# Substitutions in a nanobody against a bacterial amidase

A proline closes the target chain, and its ring marks one edge of a site that spreads across neighboring strands and helices. The target was a bacterial N-acetylmuramoyl-L-alanine amidase, an enzyme that cleaves cell-wall peptidoglycan, and the binder was a nanobody. All structures and binding effects described here were computed, not measured.

Target sequence: MRKITLIVIHCSANKAGSALRAADIDRYHRSLGWKCCGYHYVIPTDGTIEAGRPPEMTGAHCKDHNSHSIGICYIGGLDNDGKKPKDTRTEAQKAALRKLIEQLHQRYPKALIVGHHDLNRQKACPCFHVTAEYIDLQP

Starting nanobody: QLQLVESGGGLVQAGGSMRLSCAASGFTSNALMGWHRQAPGKQRELVAKIFLESTYYDDSVKGRFTISRDNTKNTVYLQMNSLKVEDTAVYYCAAKGPIKGELKEYWGQGTQVTVSS

Numbering runs sequentially along each chain and follows no antibody scheme. Each mutant was built on and compared with the working design, the best one up to that point.

## Gly97Asp

Gly97, in the nanobody's CDR3, only grazed target Lys110 and Pro139. Aspartate here was strongly disfavored by the calculation. No reliable binding mode emerged, perhaps because the loop needs glycine's flexibility or small size.

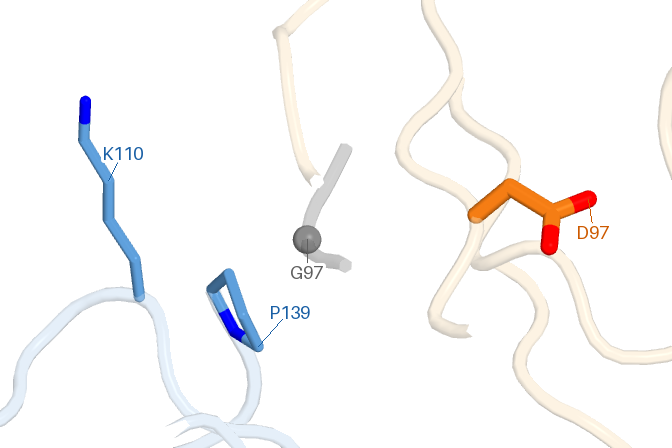
Gly97Asp is overlaid on the earlier pose, with the old residue gray, the new one orange, and target Lys110 and Pro139 blue. Here and below, any dashes link polar atoms that lie close in one sampled model; the description keeps to bonds found in a majority of the models.

## Phe51Tyr

Phe51 of CDR2 sat among target Leu112, Val114, Thr131 and Gln138. With tyrosine, predicted affinity decreased. The nanobody shifted, and the ring left target Leu112 and Val114 to lie against Thr131 and Ala132. That largely apolar patch probably accommodated a hydroxyl poorly.

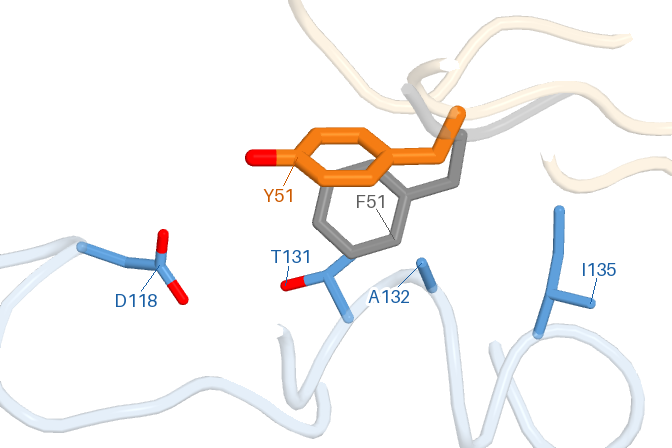
Phe51Tyr is shown near target Asp118, Thr131, Ala132 and Ile135, with the old binder overlaid on the new pose.

## Pro98Val

Pro98 of CDR3 rested on target Thr5 and Leu112. The valine mutant underperformed in silico. It kept those partners and reached target Leu6, but binder Ser54 lost its hydrogen bond to target Thr131, which may have outweighed the gain.

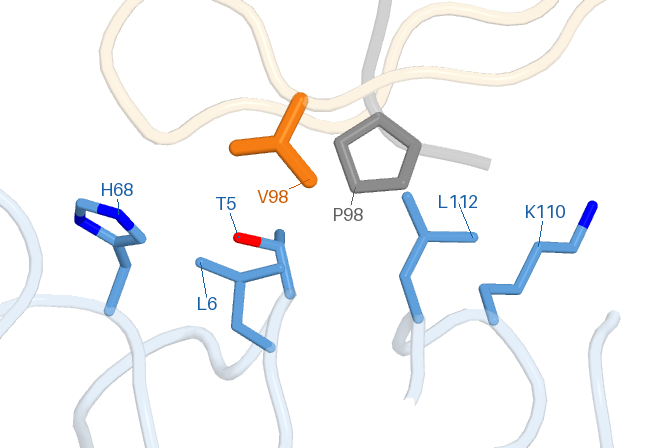
Pro98Val is shown with target Thr5, Leu6, His68, Lys110 and Leu112.

## Glu53Tyr

Glu53 of CDR2 had no consistent contact with the target. Tyrosine was predicted to be very harmful, and the nanobody could no longer be placed with confidence. The contacts do not explain why.

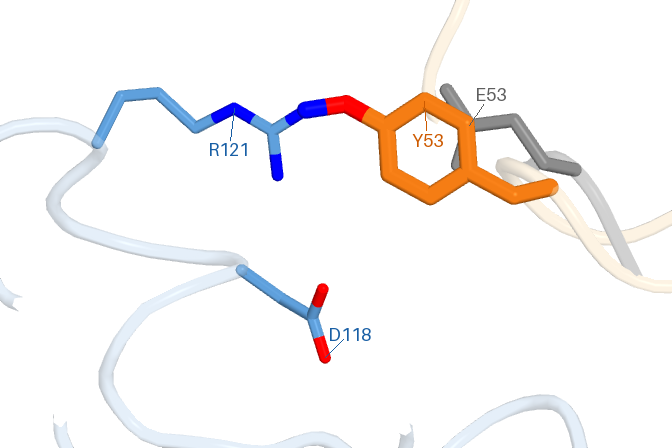
Glu53Tyr is shown near target Asp118 and Arg121.

## Phe51Val and Pro98Tyr

Binder Phe51 and Pro98 shared target Leu112, with Phe51 also covering Val114, Thr131 and Gln138, and Pro98 touching Thr5. Predicted binding was greatly reduced in the double mutant. Tyr98 hydrogen-bonded to target Thr5 and His68 in a shifted pose, but neither new residue touched Leu112. Leaving that hydrophobic surface was a likely cost, though the substitutions' shares could not be separated.

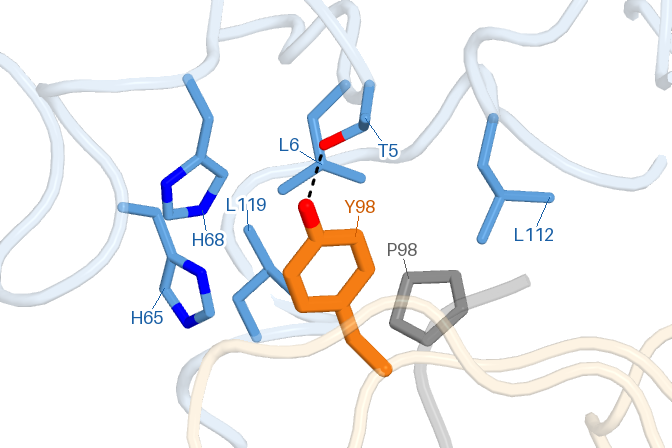
Pro98Tyr is shown with target Thr5, Leu6, His65, His68, Leu112 and Leu119, with the old binder overlaid on the new pose.

## Phe51Met and Leu52Asn

Next to binder Phe51, seated on target Leu112 and Val114, Leu52 leaned against target Asp118. The calculation strongly disfavored this pair. Asn52 hydrogen-bonded to Asp118, while Met51 kept Leu112 but lost Val114. A hydrogen bond that competes with water may have been poor compensation for weaker hydrophobic contact.

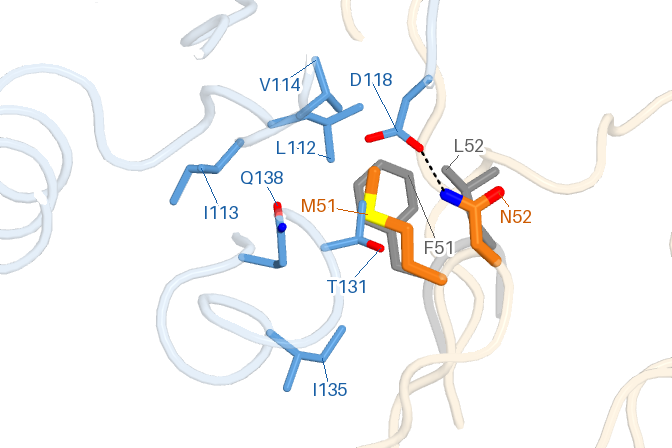
Phe51Met and Leu52Asn are shown with target residues including Leu112, Val114, Asp118 and Thr131.

## Ser54Tyr and Leu103Tyr

Ser54 of CDR2 hydrogen-bonded to target Thr131 and the Ala132 backbone, while Leu103 of CDR3 touched target Thr5 and Lys110. The mutant underperformed badly in silico and gave no dependable pose. Crowding against the target helix at binder position 54 is plausible, but either ring could have been responsible.

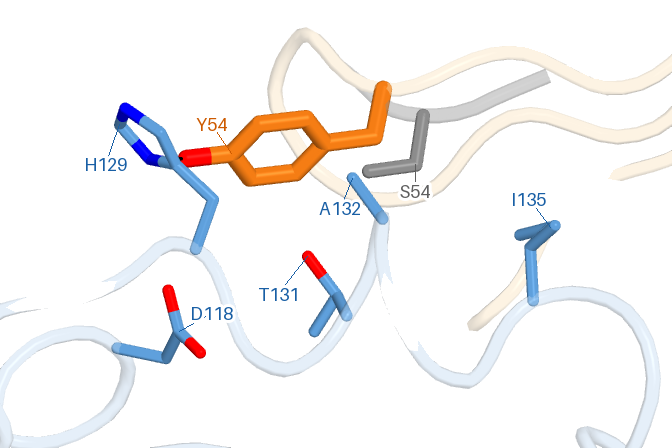
Ser54Tyr is shown with target Asp118, His129, Thr131, Ala132 and Ile135.

## Leu32Tyr

Leu32 of CDR1 lay against target Leu112 and Gln138. Predicted affinity decreased sharply with tyrosine. No convincing complex was found, suggesting that the longer, more polar side chain did not fit.

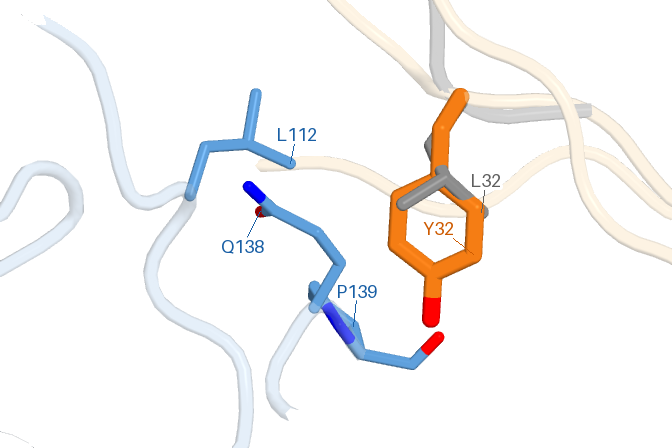
Leu32Tyr is overlaid on the earlier pose beside target Leu112, Gln138 and Pro139.

## Ser54Ile and Tyr56Met

Both binder residues followed a target helix, Ser54 at Thr131, Ala132 and Ile135, and Tyr56 at Ile135 and Asp136. Replacing them together was predicted to be very harmful. The pose became uncertain, possibly through added bulk at 54, loss of the ring at 56, or both.

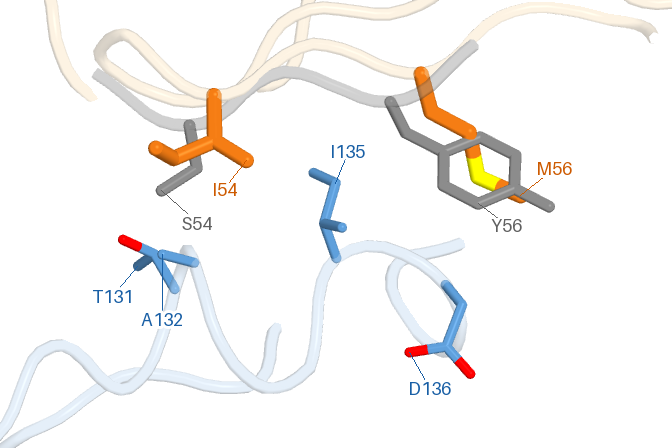
Ser54Ile and Tyr56Met are shown along target Thr131, Ala132, Ile135 and Asp136.

## Leu52Phe

Binder Leu52 touched only target Asp118. Phenylalanine improved predicted binding, and this mutant became the working design. The ring kept Asp118 and extended to target Arg121 and Thr131. Its broad face probably covered this polar surface better, and aromatic rings often pair well with arginine.

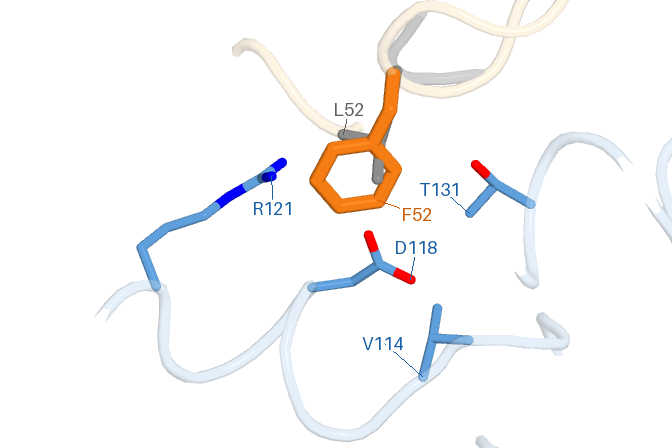
Leu52Phe is shown with target Val114, Asp118, Arg121 and Thr131.

## Lys96Arg

Lys96 of CDR3 lay against the target's terminal Pro139. Arginine was heavily disfavored by the calculation. It added target Lys110, but binder Pro98 came away from target Thr5 and Leu112, and binder Glu102 lost a salt bridge to target Lys3. The larger head group may have disturbed CDR3 in this background.

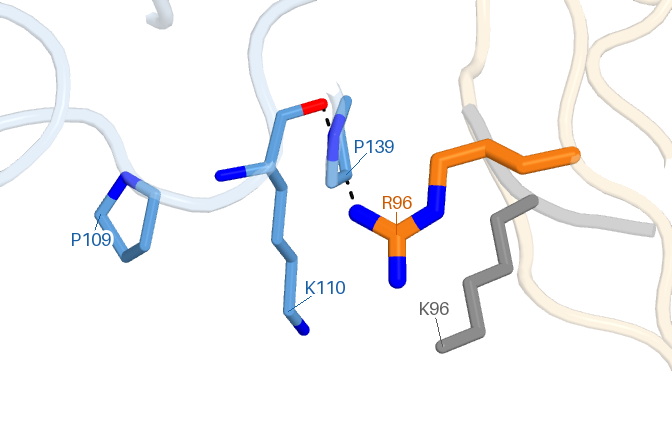
Lys96Arg is shown with target Pro109, Lys110 and Pro139.

## Gly97Tyr and Leu103Ala

Binder Gly97 now skimmed target Lys110 and Leu112, and binder Leu103 met Thr5 and Lys110. Predicted binding was much reduced. Tyr97 found no stable partner, Ala103 retained only Thr5, and the salt bridge to target Lys3 disappeared. This again fitted a need for glycine, although shortening the leucine may have contributed.

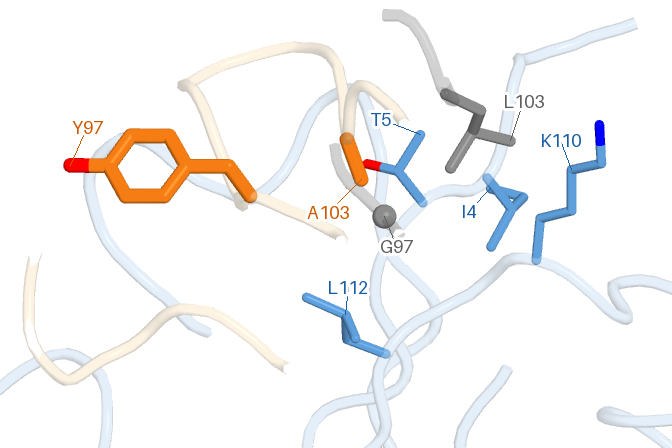
Gly97Tyr and Leu103Ala are shown with target Ile4, Thr5, Lys110 and Leu112.

## Leu103Ile

Binder Leu103, bridging target Thr5 and Lys110, was exchanged for its isomer. The mutant underperformed the working design in silico. Ile103 traded Lys110 for target Leu112, while binder Pro98 lost Thr5 and Leu112. Branching nearer the backbone may have repositioned this proline-containing loop.

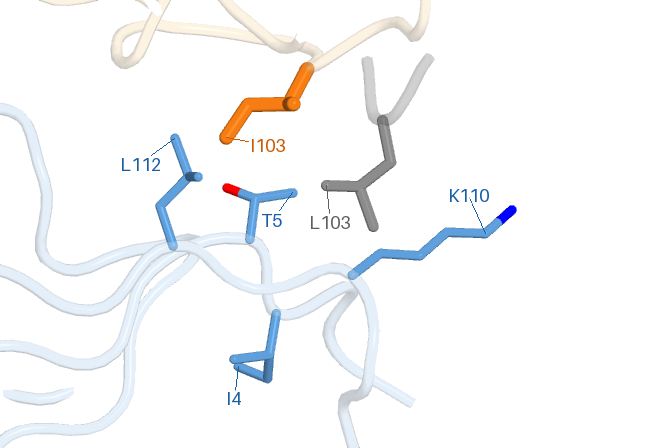
Leu103Ile is shown with target Ile4, Thr5, Lys110 and Leu112.

## Ser54Gly and Pro98Val

Binder Ser54 hydrogen-bonded to target Thr131 and Ala132, and binder Pro98 touched target Thr5 and Leu112. The pair was favored by the calculation, and both substitutions joined Phe52 in the working design.

Val98 again reached target Leu6. Gly54 hardly met the helix, but binder Phe51 gained a backbone hydrogen bond to Thr131. Binder Glu53 settled against target His129, though close to the like charge of Asp118. Removing the serine side chain may have let CDR2 reseat. Valine had been disfavored before Gly54 and Phe52 were present, so context probably mattered, and neither new substitution can be credited alone.

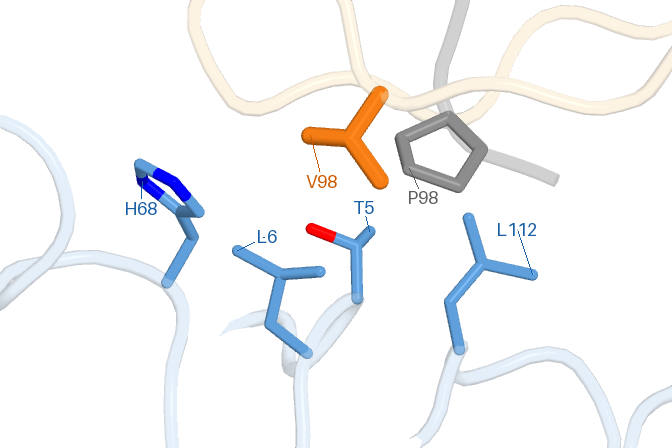
Pro98Val is shown with target Thr5, Leu6, His68 and Leu112.

## Phe52Leu and Lys96Arg

Binder Phe52 covered target Asp118, Arg121 and Thr131, while binder Lys96 touched Pro139 and hydrogen-bonded to its backbone. Predicted binding was essentially unchanged, and the pair was not kept. Leu52 lost Arg121, and Arg96 lost the hydrogen bond. Both residues had fared worse earlier, and these contacts do not explain their tolerance here.

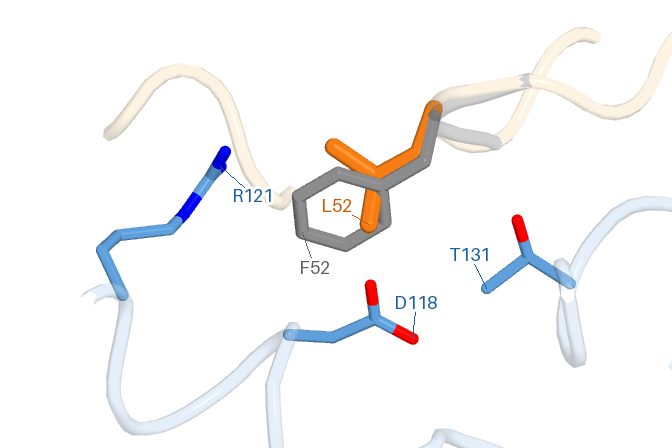
Phe52Leu is shown with target Asp118, Arg121 and Thr131.

## Phe51Val

Binder Phe51 still lay among target Leu112, Val114, Thr131 and Gln138. With valine, predicted affinity decreased steeply. The backbone hydrogen bond to Thr131 survived, but contact with Leu112 and Val114 did not, and binder Tyr56 came off target Ile135. Valine was probably too short to span the patch.

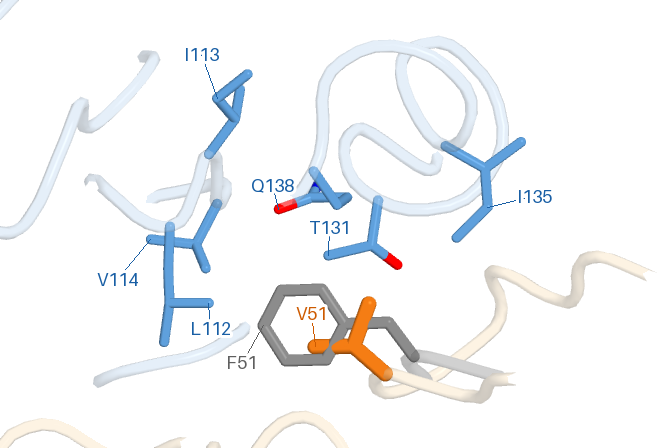
Phe51Val is shown with target Leu112, Ile113, Val114, Thr131, Ile135 and Gln138.

## Leu103Ile in the Gly54 and Val98 background

Binder Leu103 now rested on target Lys110 and Leu112. Isoleucine was predicted to be harmless but offered no clear gain, so leucine stayed. Ile103 kept those partners and added target Thr5. With valine at 98, the loop may have absorbed the altered branching more easily.

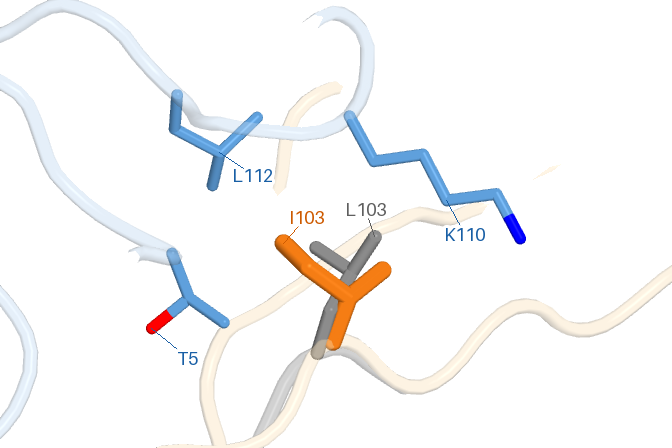
Leu103Ile is shown with target Thr5, Lys110 and Leu112.

## The design with Leu52Phe, Ser54Gly and Pro98Val

The best design carried these three substitutions. It far outperformed the starting nanobody in silico, and its interface was predicted with confidence.

Final nanobody: QLQLVESGGGLVQAGGSMRLSCAASGFTSNALMGWHRQAPGKQRELVAKIFFEGTYYDDSVKGRFTISRDNTKNTVYLQMNSLKVEDTAVYYCAAKGVIKGELKEYWGQGTQVTVSS

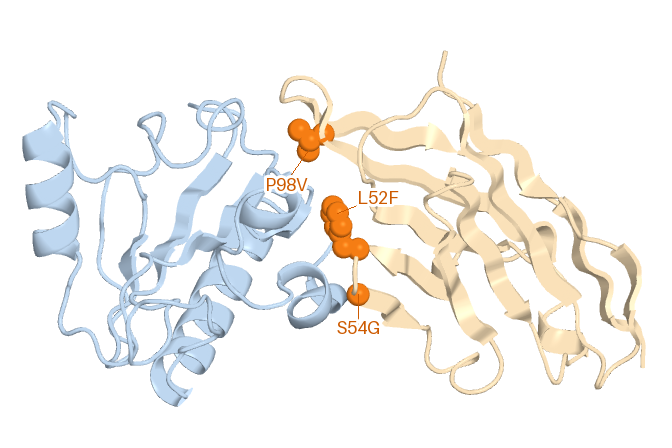
The final complex is shown with the target pale blue, the nanobody pale orange, and the substituted side chains as orange spheres.

## What the predictions favor against this target

The predictions favor a hydrophobic center on target Leu112 and Val114, with phenylalanine at binder position 51 and leucine at 32. Every mutant at 51 lost Val114 and was disfavored, whether the replacement was smaller, more flexible or more polar. Around this center they favor phenylalanine at 52 facing target Asp118 and Arg121, although leucine was tolerated in one combination, and a very small residue at 54 beside the helix. Binder Tyr56 on target Ile135 and Asp136, and binder Lys49 bonding to the backbone of target Ile135 and Gln138, completed that side, though neither was varied alone.

In CDR3, the preferred arrangement has Lys96 on target Pro139, glycine at 97, and a branched aliphatic residue at 103. Valine at 98, reaching target Leu6, was favored only alongside Gly54 and Phe52. The predictions argue against tyrosine at 32 or 53 and, less directly, against bulk at 54. Even conservative exchanges at 96 and 103 depended on the surrounding sequence, and new hydrogen bonds did not rescue mutants that gave up the central hydrophobic contact.